Engineer: The surface to be covered is a helix and the neighbouring strands and loop of a BON domain-containing protein from Chloroflexota. The binder is an 88-residue minibinder.

Target sequence: MNASPLSAAYRIRVQGHLGASTAARFPGMAICFIANGQTDLTGTLADQAALHGVLRTIRDCGLELLSVNRLEPNEAQEGA

Starting binder: PRALRRAGERFFDALAGNPDEDLLLELINNLIVIENFLYGPPDPERRRELIREVRERAERFERLAERIEDPELRRSLEAVIAAARAVN

Modelled complex:
């Protein structure tokens, strides 16, 4: 029943570490370096079009996409 | 390999015009395995494992294709399935 306009939080994992200029292309997403030189981009995206836009940016930056996962509502609520 | 690469790129582009979010995520995460095979490290043991995983993703993609209503997306996925099964 949940309609497309419902925002959701995502964890997008890429290979490598993002420099400041590359990270700036993902406003509103938290950048977390994890093991083995991988990086998680985590954040709430307004809709499916926003998600596709992030994925296109990753591809345009030449980053290697490793996974895309929707976060559970309680995982997405930082400090809440 | 070139046929798989071309099919994968067309499929990724078609995802933008696409269906519900859950189906989209399943398609994307299965596509990643194929991309890792195409562009991953040349370790022979890793590539042999990836070939098996690519074939398994073809089976998963067939079931997901039944849920796709967009004919362009469906056709692009069918091309990925055929190319993935030809990997050896």
């Amino acid at each position: 029943m949940n309609a497309s306009p419902l925002s959701a939080a995502y964890r997008i994992r890429v290979q490598g570490h993002l420099g400041a200029s590359t990270a700036a292309r993902f406003p509103g997403m938290a950048i977390c370096f994890i093991a083995n030189g991988q990086t998680d981009l985590t954040g709430t995206l307004a809709d499916q079009a926003a998600l596709h836009g992030v994925l296109r940016t990753i591809r345009d930056c030449g980053l290697e996409l490793l996974s895309v996962n929707r976060l559970e509502p309680n995982e997405a609520q930082e400090g809440a | 390999p070139r046929a798989l690469r071309r099919a994968g790129e067309r499929f990724f582009d078609a995802l933008a015009g696409n269906p519900d979010e859950d189906l989209l995520l399943e398609l994307i995460n299965n596509l990643i395995v194929i991309e890792n095979f195409l562009y991953g490290p040349p370790d022979p043991e890793r590539r042999r494992e990836l070939i098996r995983e690519v074939r398994e993703r073809a089976e998963r993609f067939e079931r997901l294709a039944e849920r796709i209503e967009d004919p362009e997306l469906r056709r692009s996925l069918e091309a990925v399935i055929a190319a993935a099964r030809a990997v050896n």

What do we know at the outset?

Analyst: That surface mixes leucines and a valine with polar side chains, several of them arginines. The starting binder has no reliably predicted position on it. Every structure and outcome here is computed from a model of the interface, and none is measured.

Engineer: Round one is p.Asp20Gln, in the loop between the binder's first two helices. What happens?

Analyst: Predicted binding is reduced. The replacement removes a negative charge and lengthens the side chain, but neither version docks with confidence, so contacts cannot explain the drop.

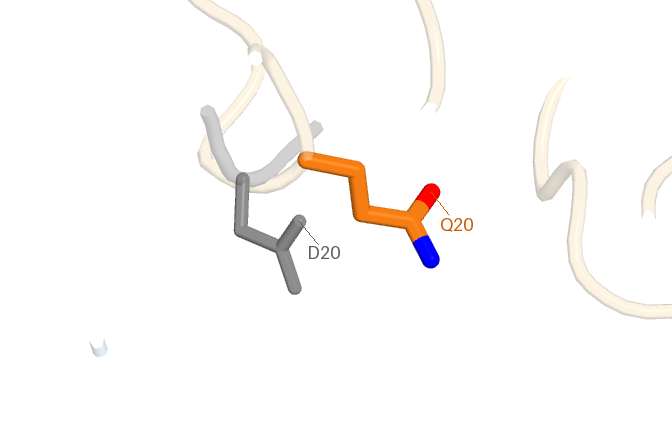
Binder p.Asp20Gln, with the old binder overlaid on the new pose, old side chain gray, new one orange, and no target residue (blue in close-ups) near enough to draw. These views use one predicted model apiece and draw its polar contacts as dashes; some don't hold up in repeat predictions, and the text doesn't count them.

Engineer: What about p.Glu21Asp, at the beginning of the binder's second helix?

Analyst: It is expected to hurt, compared with the starting design. Aspartate keeps the charge but is one carbon shorter. Reach may matter, though the placement is too uncertain to tell.

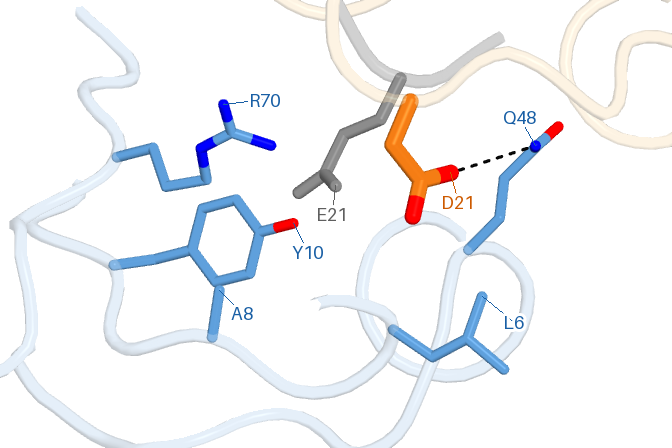
Binder p.Glu21Asp with target Tyr10, Gln48 and Arg70.

Engineer: Back in the loop, how does p.Asp20Asn fare?

Analyst: That design is less likely to bind, by the model, and its pose is unresolved. Asparagine is nearly the size of aspartate, so the two neutral amides together hint that the charge is useful here.

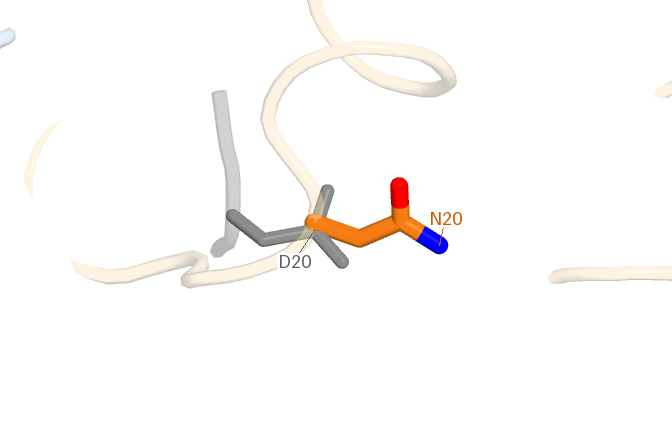
Binder p.Asp20Asn, with no target residue near enough to draw.

Engineer: And p.Leu15Gln, in the first helix?

Analyst: Predicted affinity is lower. A hydrophobic side chain becomes polar, and there is no dependable interface against which to interpret the change.

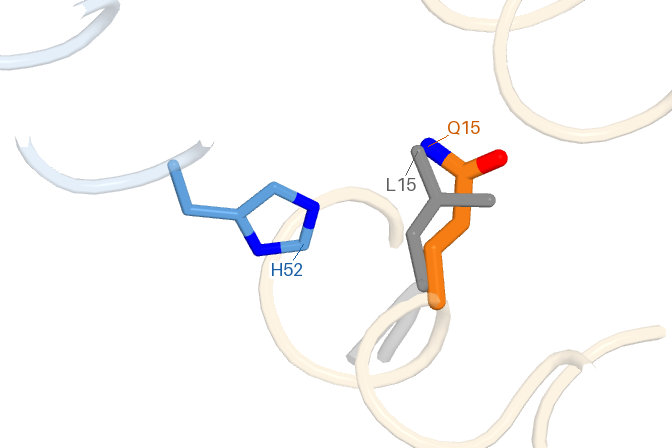
Binder p.Leu15Gln with target His52, the old binder overlaid on the new pose.

Engineer: What does p.Asn29Thr do in the second helix?

Analyst: It is predicted to destabilize the complex. Threonine branches close to the backbone and lacks asparagine's amide, but with both poses uncertain, I cannot say which difference counts.

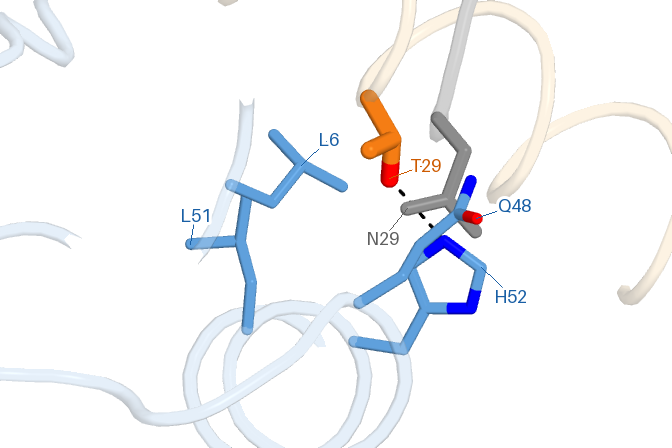
Binder p.Asn29Thr with target Gln48, Leu51 and His52, the old binder overlaid on the new pose.

Engineer: Suppose we reverse a charge with p.Glu21Arg.

Analyst: Predicted binding is reduced, again with no trustworthy pose. Since both a shorter acid and a long base fall behind, this position may need glutamate's length and charge together.

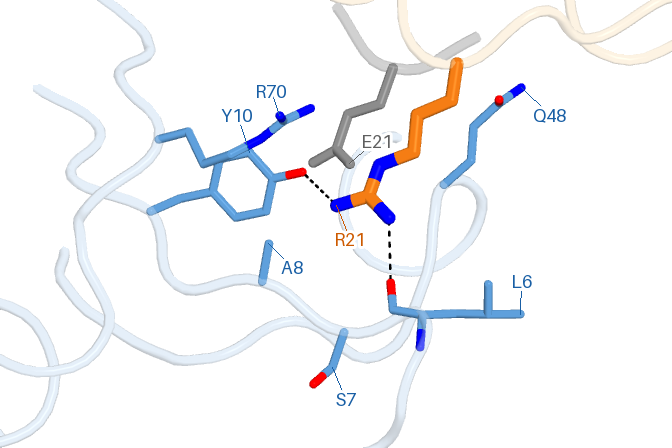
Binder p.Glu21Arg with target Tyr10, Gln48 and Arg70.

Engineer: And p.Asp22Arg, next along the helix?

Analyst: It is expected to hurt. A positive charge could be unwelcome near an arginine-rich surface, but that is only an inference, since the binder's position is unsettled.

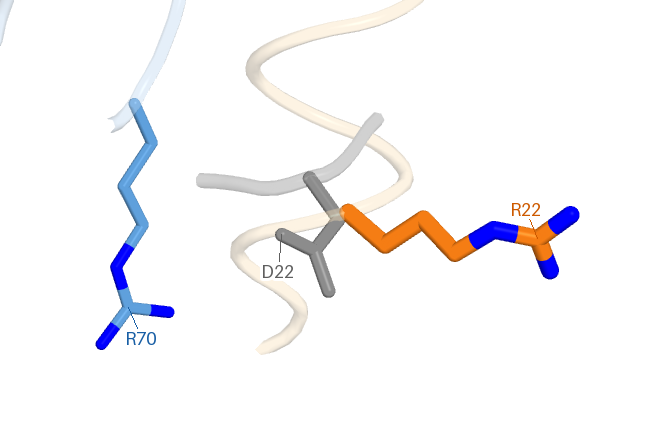
Binder p.Asp22Arg with target Arg70.

Engineer: What comes of p.Phe12Glu, in the first helix?

Analyst: The model makes it less likely to bind. A large nonpolar ring gives way to an acid, which is costly to bury. No reliable contacts are available to test that explanation.

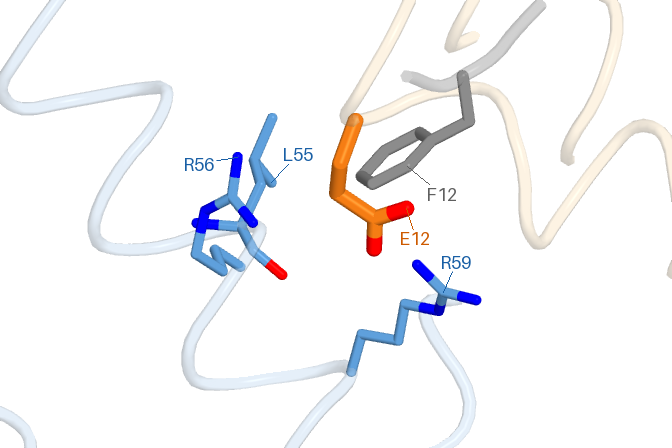
Binder p.Phe12Glu with target Leu55, Arg56 and Arg59.

Engineer: How about p.Leu15Lys?

Analyst: Predicted affinity is lower. Lysine keeps a stretch of hydrocarbon but ends in a charge, and the docking remains too doubtful to show a cause.

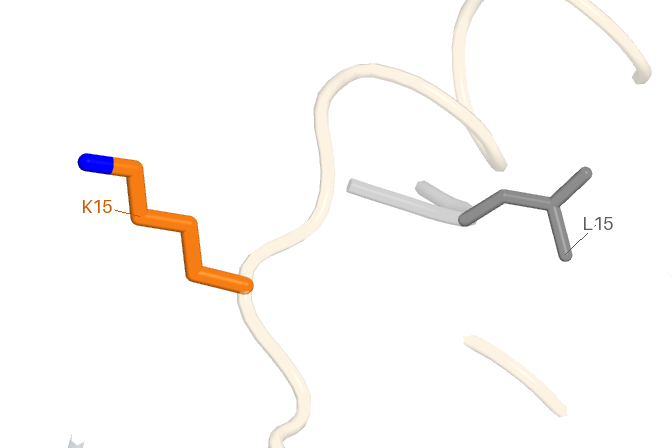
Binder p.Leu15Lys, the old binder overlaid on the new pose, with no target residue near enough to draw.

Engineer: And the opposite charge, p.Leu15Asp?

Analyst: This is predicted to destabilize the complex, also without a firm pose. Neutral, positive and negative polar side chains all trail leucine, perhaps because it supports the binder's own hydrophobic packing. The starting sequence is still the best design so far.

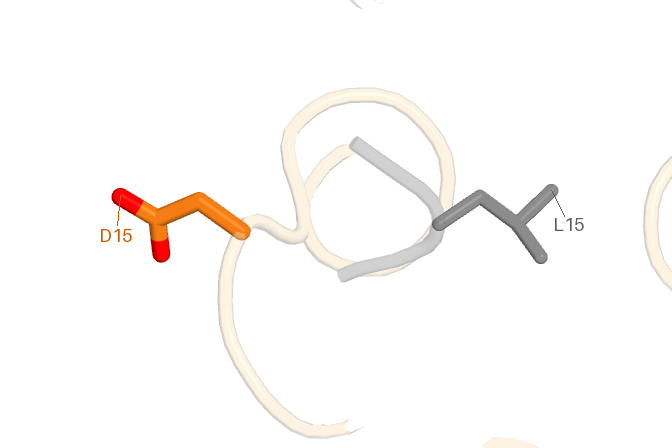
Binder p.Leu15Asp, the old binder overlaid on the new pose, with no target residue near enough to draw.

Engineer: What happens with p.Asn18Glu, in the loop?

Analyst: Predicted binding is greatly improved, and this becomes the best design so far. The binder now has a credible pose, yet its Glu18 only grazes target Gln48. So slight a contact does not explain the gain. The added charge or an altered loop preference may help the two helices settle onto the target.

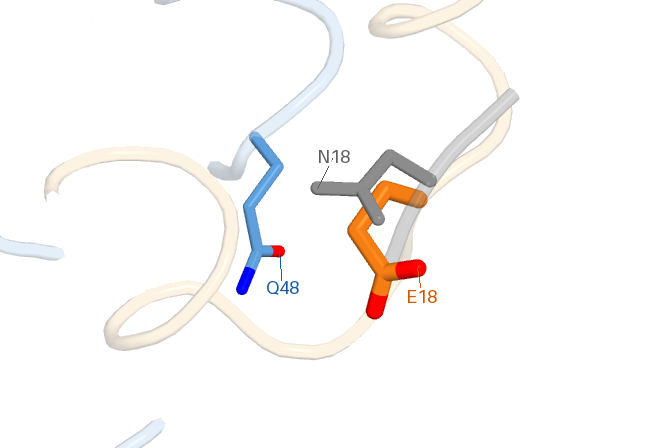
Binder p.Asn18Glu with target Gln48.

Engineer: With Glu18 in place, what does p.Leu24Met do in the second helix?

Analyst: Predicted affinity is much higher, so Met24 is kept too. Leucine rests against target Gln48, while methionine touches both Gln48 and Leu51. Its longer, flexible chain may fit this partly hydrophobic patch better. The binder's backbone hydrogen bond to Gln48 also moves from Pro19 to Glu18, so a loop adjustment could contribute.

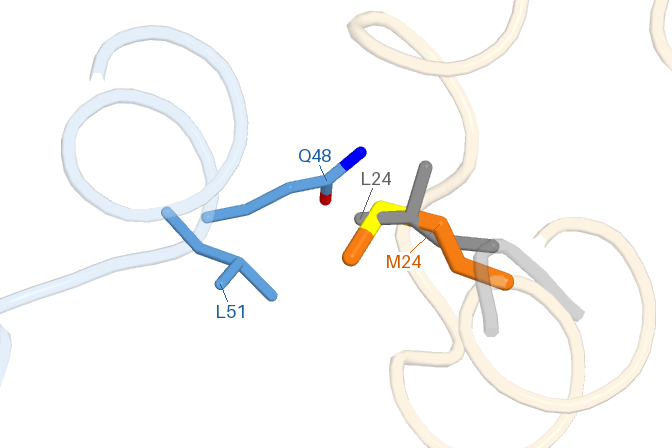
Binder p.Leu24Met with target Gln48 and Leu51.

Engineer: One turn further along, what about p.Ile28His?

Analyst: It is expected to hurt badly, so Ile28 stays. Isoleucine sits against target Leu55 and Val68. Histidine keeps Leu55 but loses Val68, and instead touches and hydrogen-bonds to target His52. Binder Phe12 loses both its packing and its backbone hydrogen bond with His52, while binder Leu25 picks up target Tyr10. The new contacts apparently cannot make up for putting a polar ring in a nonpolar spot and disturbing Phe12.

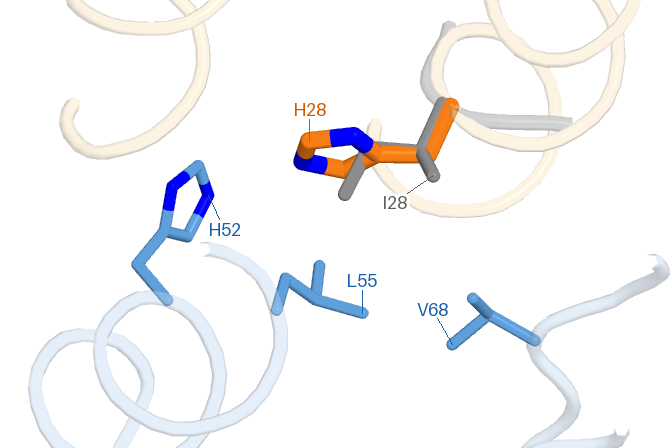
Binder p.Ile28His with target His52, Leu55 and Val68.

Engineer: How does p.Glu21Pro compare with the best design so far?

Analyst: It is less likely to bind, by the model, and is set aside. Binder Glu21 hydrogen-bonds to target Tyr10 and forms a salt bridge with Arg70. Proline can do neither, and only brushes Gln48 and Arg70. Binder Met24 and Leu25 gain contact with target His52 and Tyr10 respectively, but that seems not to compensate. A need for a long acid here would also fit the aspartate and arginine results.

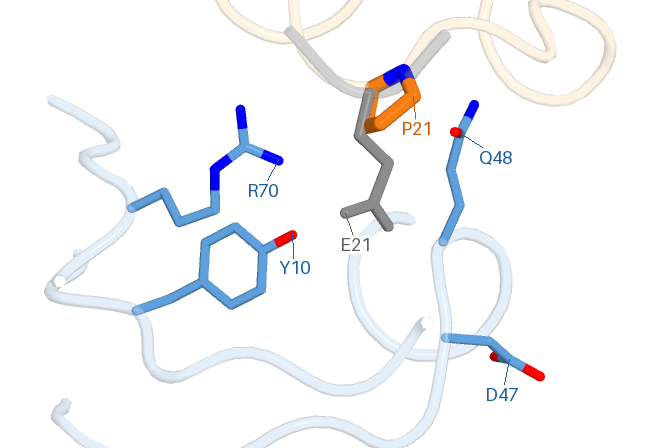
Binder p.Glu21Pro with target Tyr10, Gln48 and Arg70.

Engineer: What about p.Ile32Ala, further down the second helix?

Analyst: It is predicted to stabilize the complex, and joins Glu18 and Met24 in the best design so far. Isoleucine lies against target Leu65, Leu66 and Ser67, whereas alanine touches only Leu65. The lost contacts do not account for an improvement. Possibly a small side chain lets the helix sit more comfortably beside the target's strand, and alanine also favors helix formation.

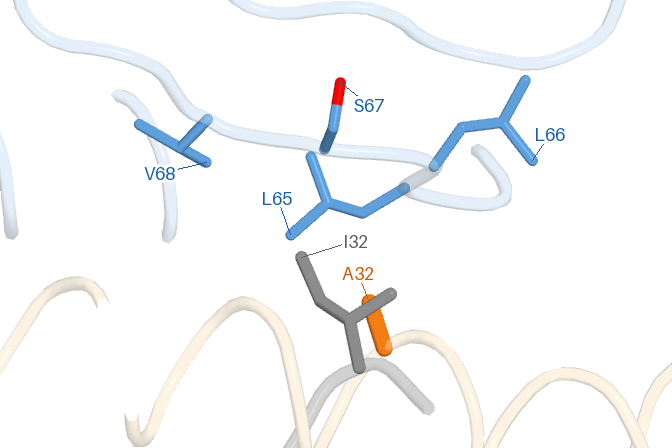
Binder p.Ile32Ala with target Leu65, Leu66, Ser67 and Val68.

Engineer: On that background, what does p.Phe12Tyr do?

Analyst: Predicted binding is sharply reduced, so Phe12 stays. Phenylalanine nestles among target His52, Leu55, Arg56 and Arg59, with a backbone hydrogen bond to His52. Tyrosine retains only the packing against Leu55 and Arg59. Its hydroxyl may be hard to accommodate, shifting the ring. Together with the glutamate result, this suggests a site that prefers a wholly nonpolar side chain.

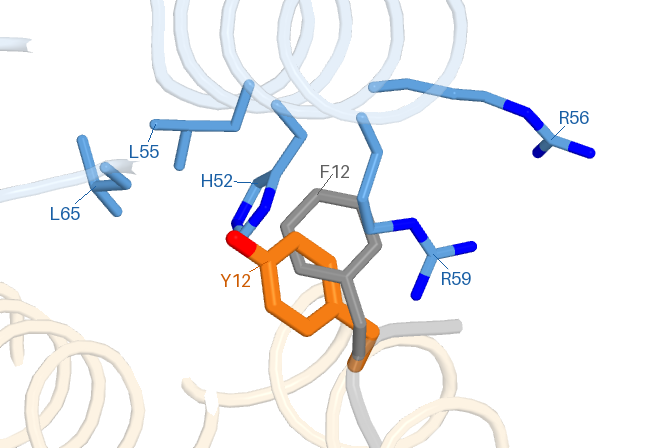
Binder p.Phe12Tyr with target His52, Leu55, Arg56 and Arg59.

Engineer: And its neighbour, p.Asp13Asn?

Analyst: Predicted binding is essentially unchanged, and Asp13 is retained. Its salt bridge with target Arg56 becomes a hydrogen bond. A neutral partner may suffice because binder Glu9 also pairs with that arginine in the best design so far.

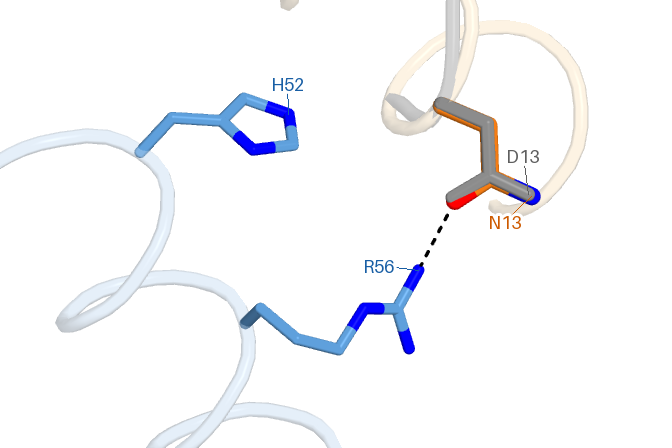
Binder p.Asp13Asn with target His52 and Arg56.

Engineer: Where does that leave the design?

Analyst: The best overall carries p.Asn18Glu, p.Leu24Met and p.Ile32Ala. It is far more likely to bind than the start, by the model, and its interface is predicted with confidence.

Final binder: PRALRRAGERFFDALAGEPDEDLMLELINNLAVIENFLYGPPDPERRRELIREVRERAERFERLAERIEDPELRRSLEAVIAAARAVN

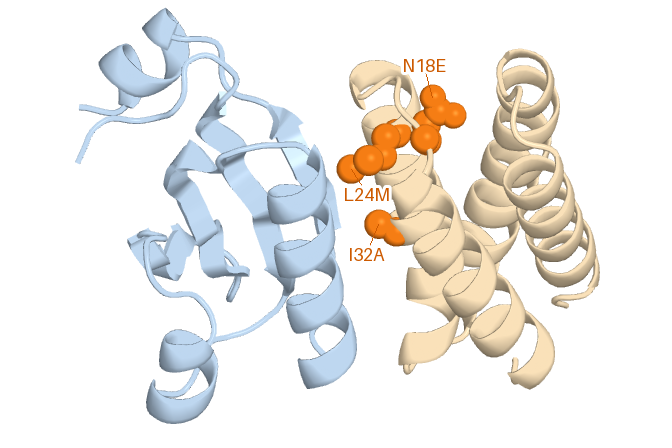
The final complex, with the target pale blue, the binder pale orange, and the side chains that differ from the start as orange spheres.

Engineer: So what does this target want from a binder?

Analyst: The predictions favor a nonpolar centre spread over two helices. Binder Phe12 lies along the target's helix, Ile28 spans target Leu55 and Val68, and Leu25 rests on target Val68 and Arg70. Flexible Met24 covers target Gln48, although its Leu51 contact is absent from the final model. Position 32, by target Leu65, does better with small alanine than with isoleucine.

Around that centre, they favor acids facing the target's arginines. Binder Glu21 and Asp22 meet Arg70, Glu9 meets Arg56 and Arg59, Glu35 meets Arg59, and Asp13 meets Arg56, where asparagine serves about as well. Binder Asn29 hydrogen-bonds to the backbone of target Val68, and Glu18 makes a backbone hydrogen bond with target Gln48. Binder positions 9, 25 and 35 go untested, so their roles rest on modelled contacts alone.

The predictions argue most strongly against polar groups at binder positions 12 and 28, even one added hydroxyl on Phe12. They also disfavor shortening Glu21 or removing its negative charge. On less certain poses, they warn against making Leu15 polar, neutralizing Asp20, reversing the charge of Asp22 or putting threonine at position 29.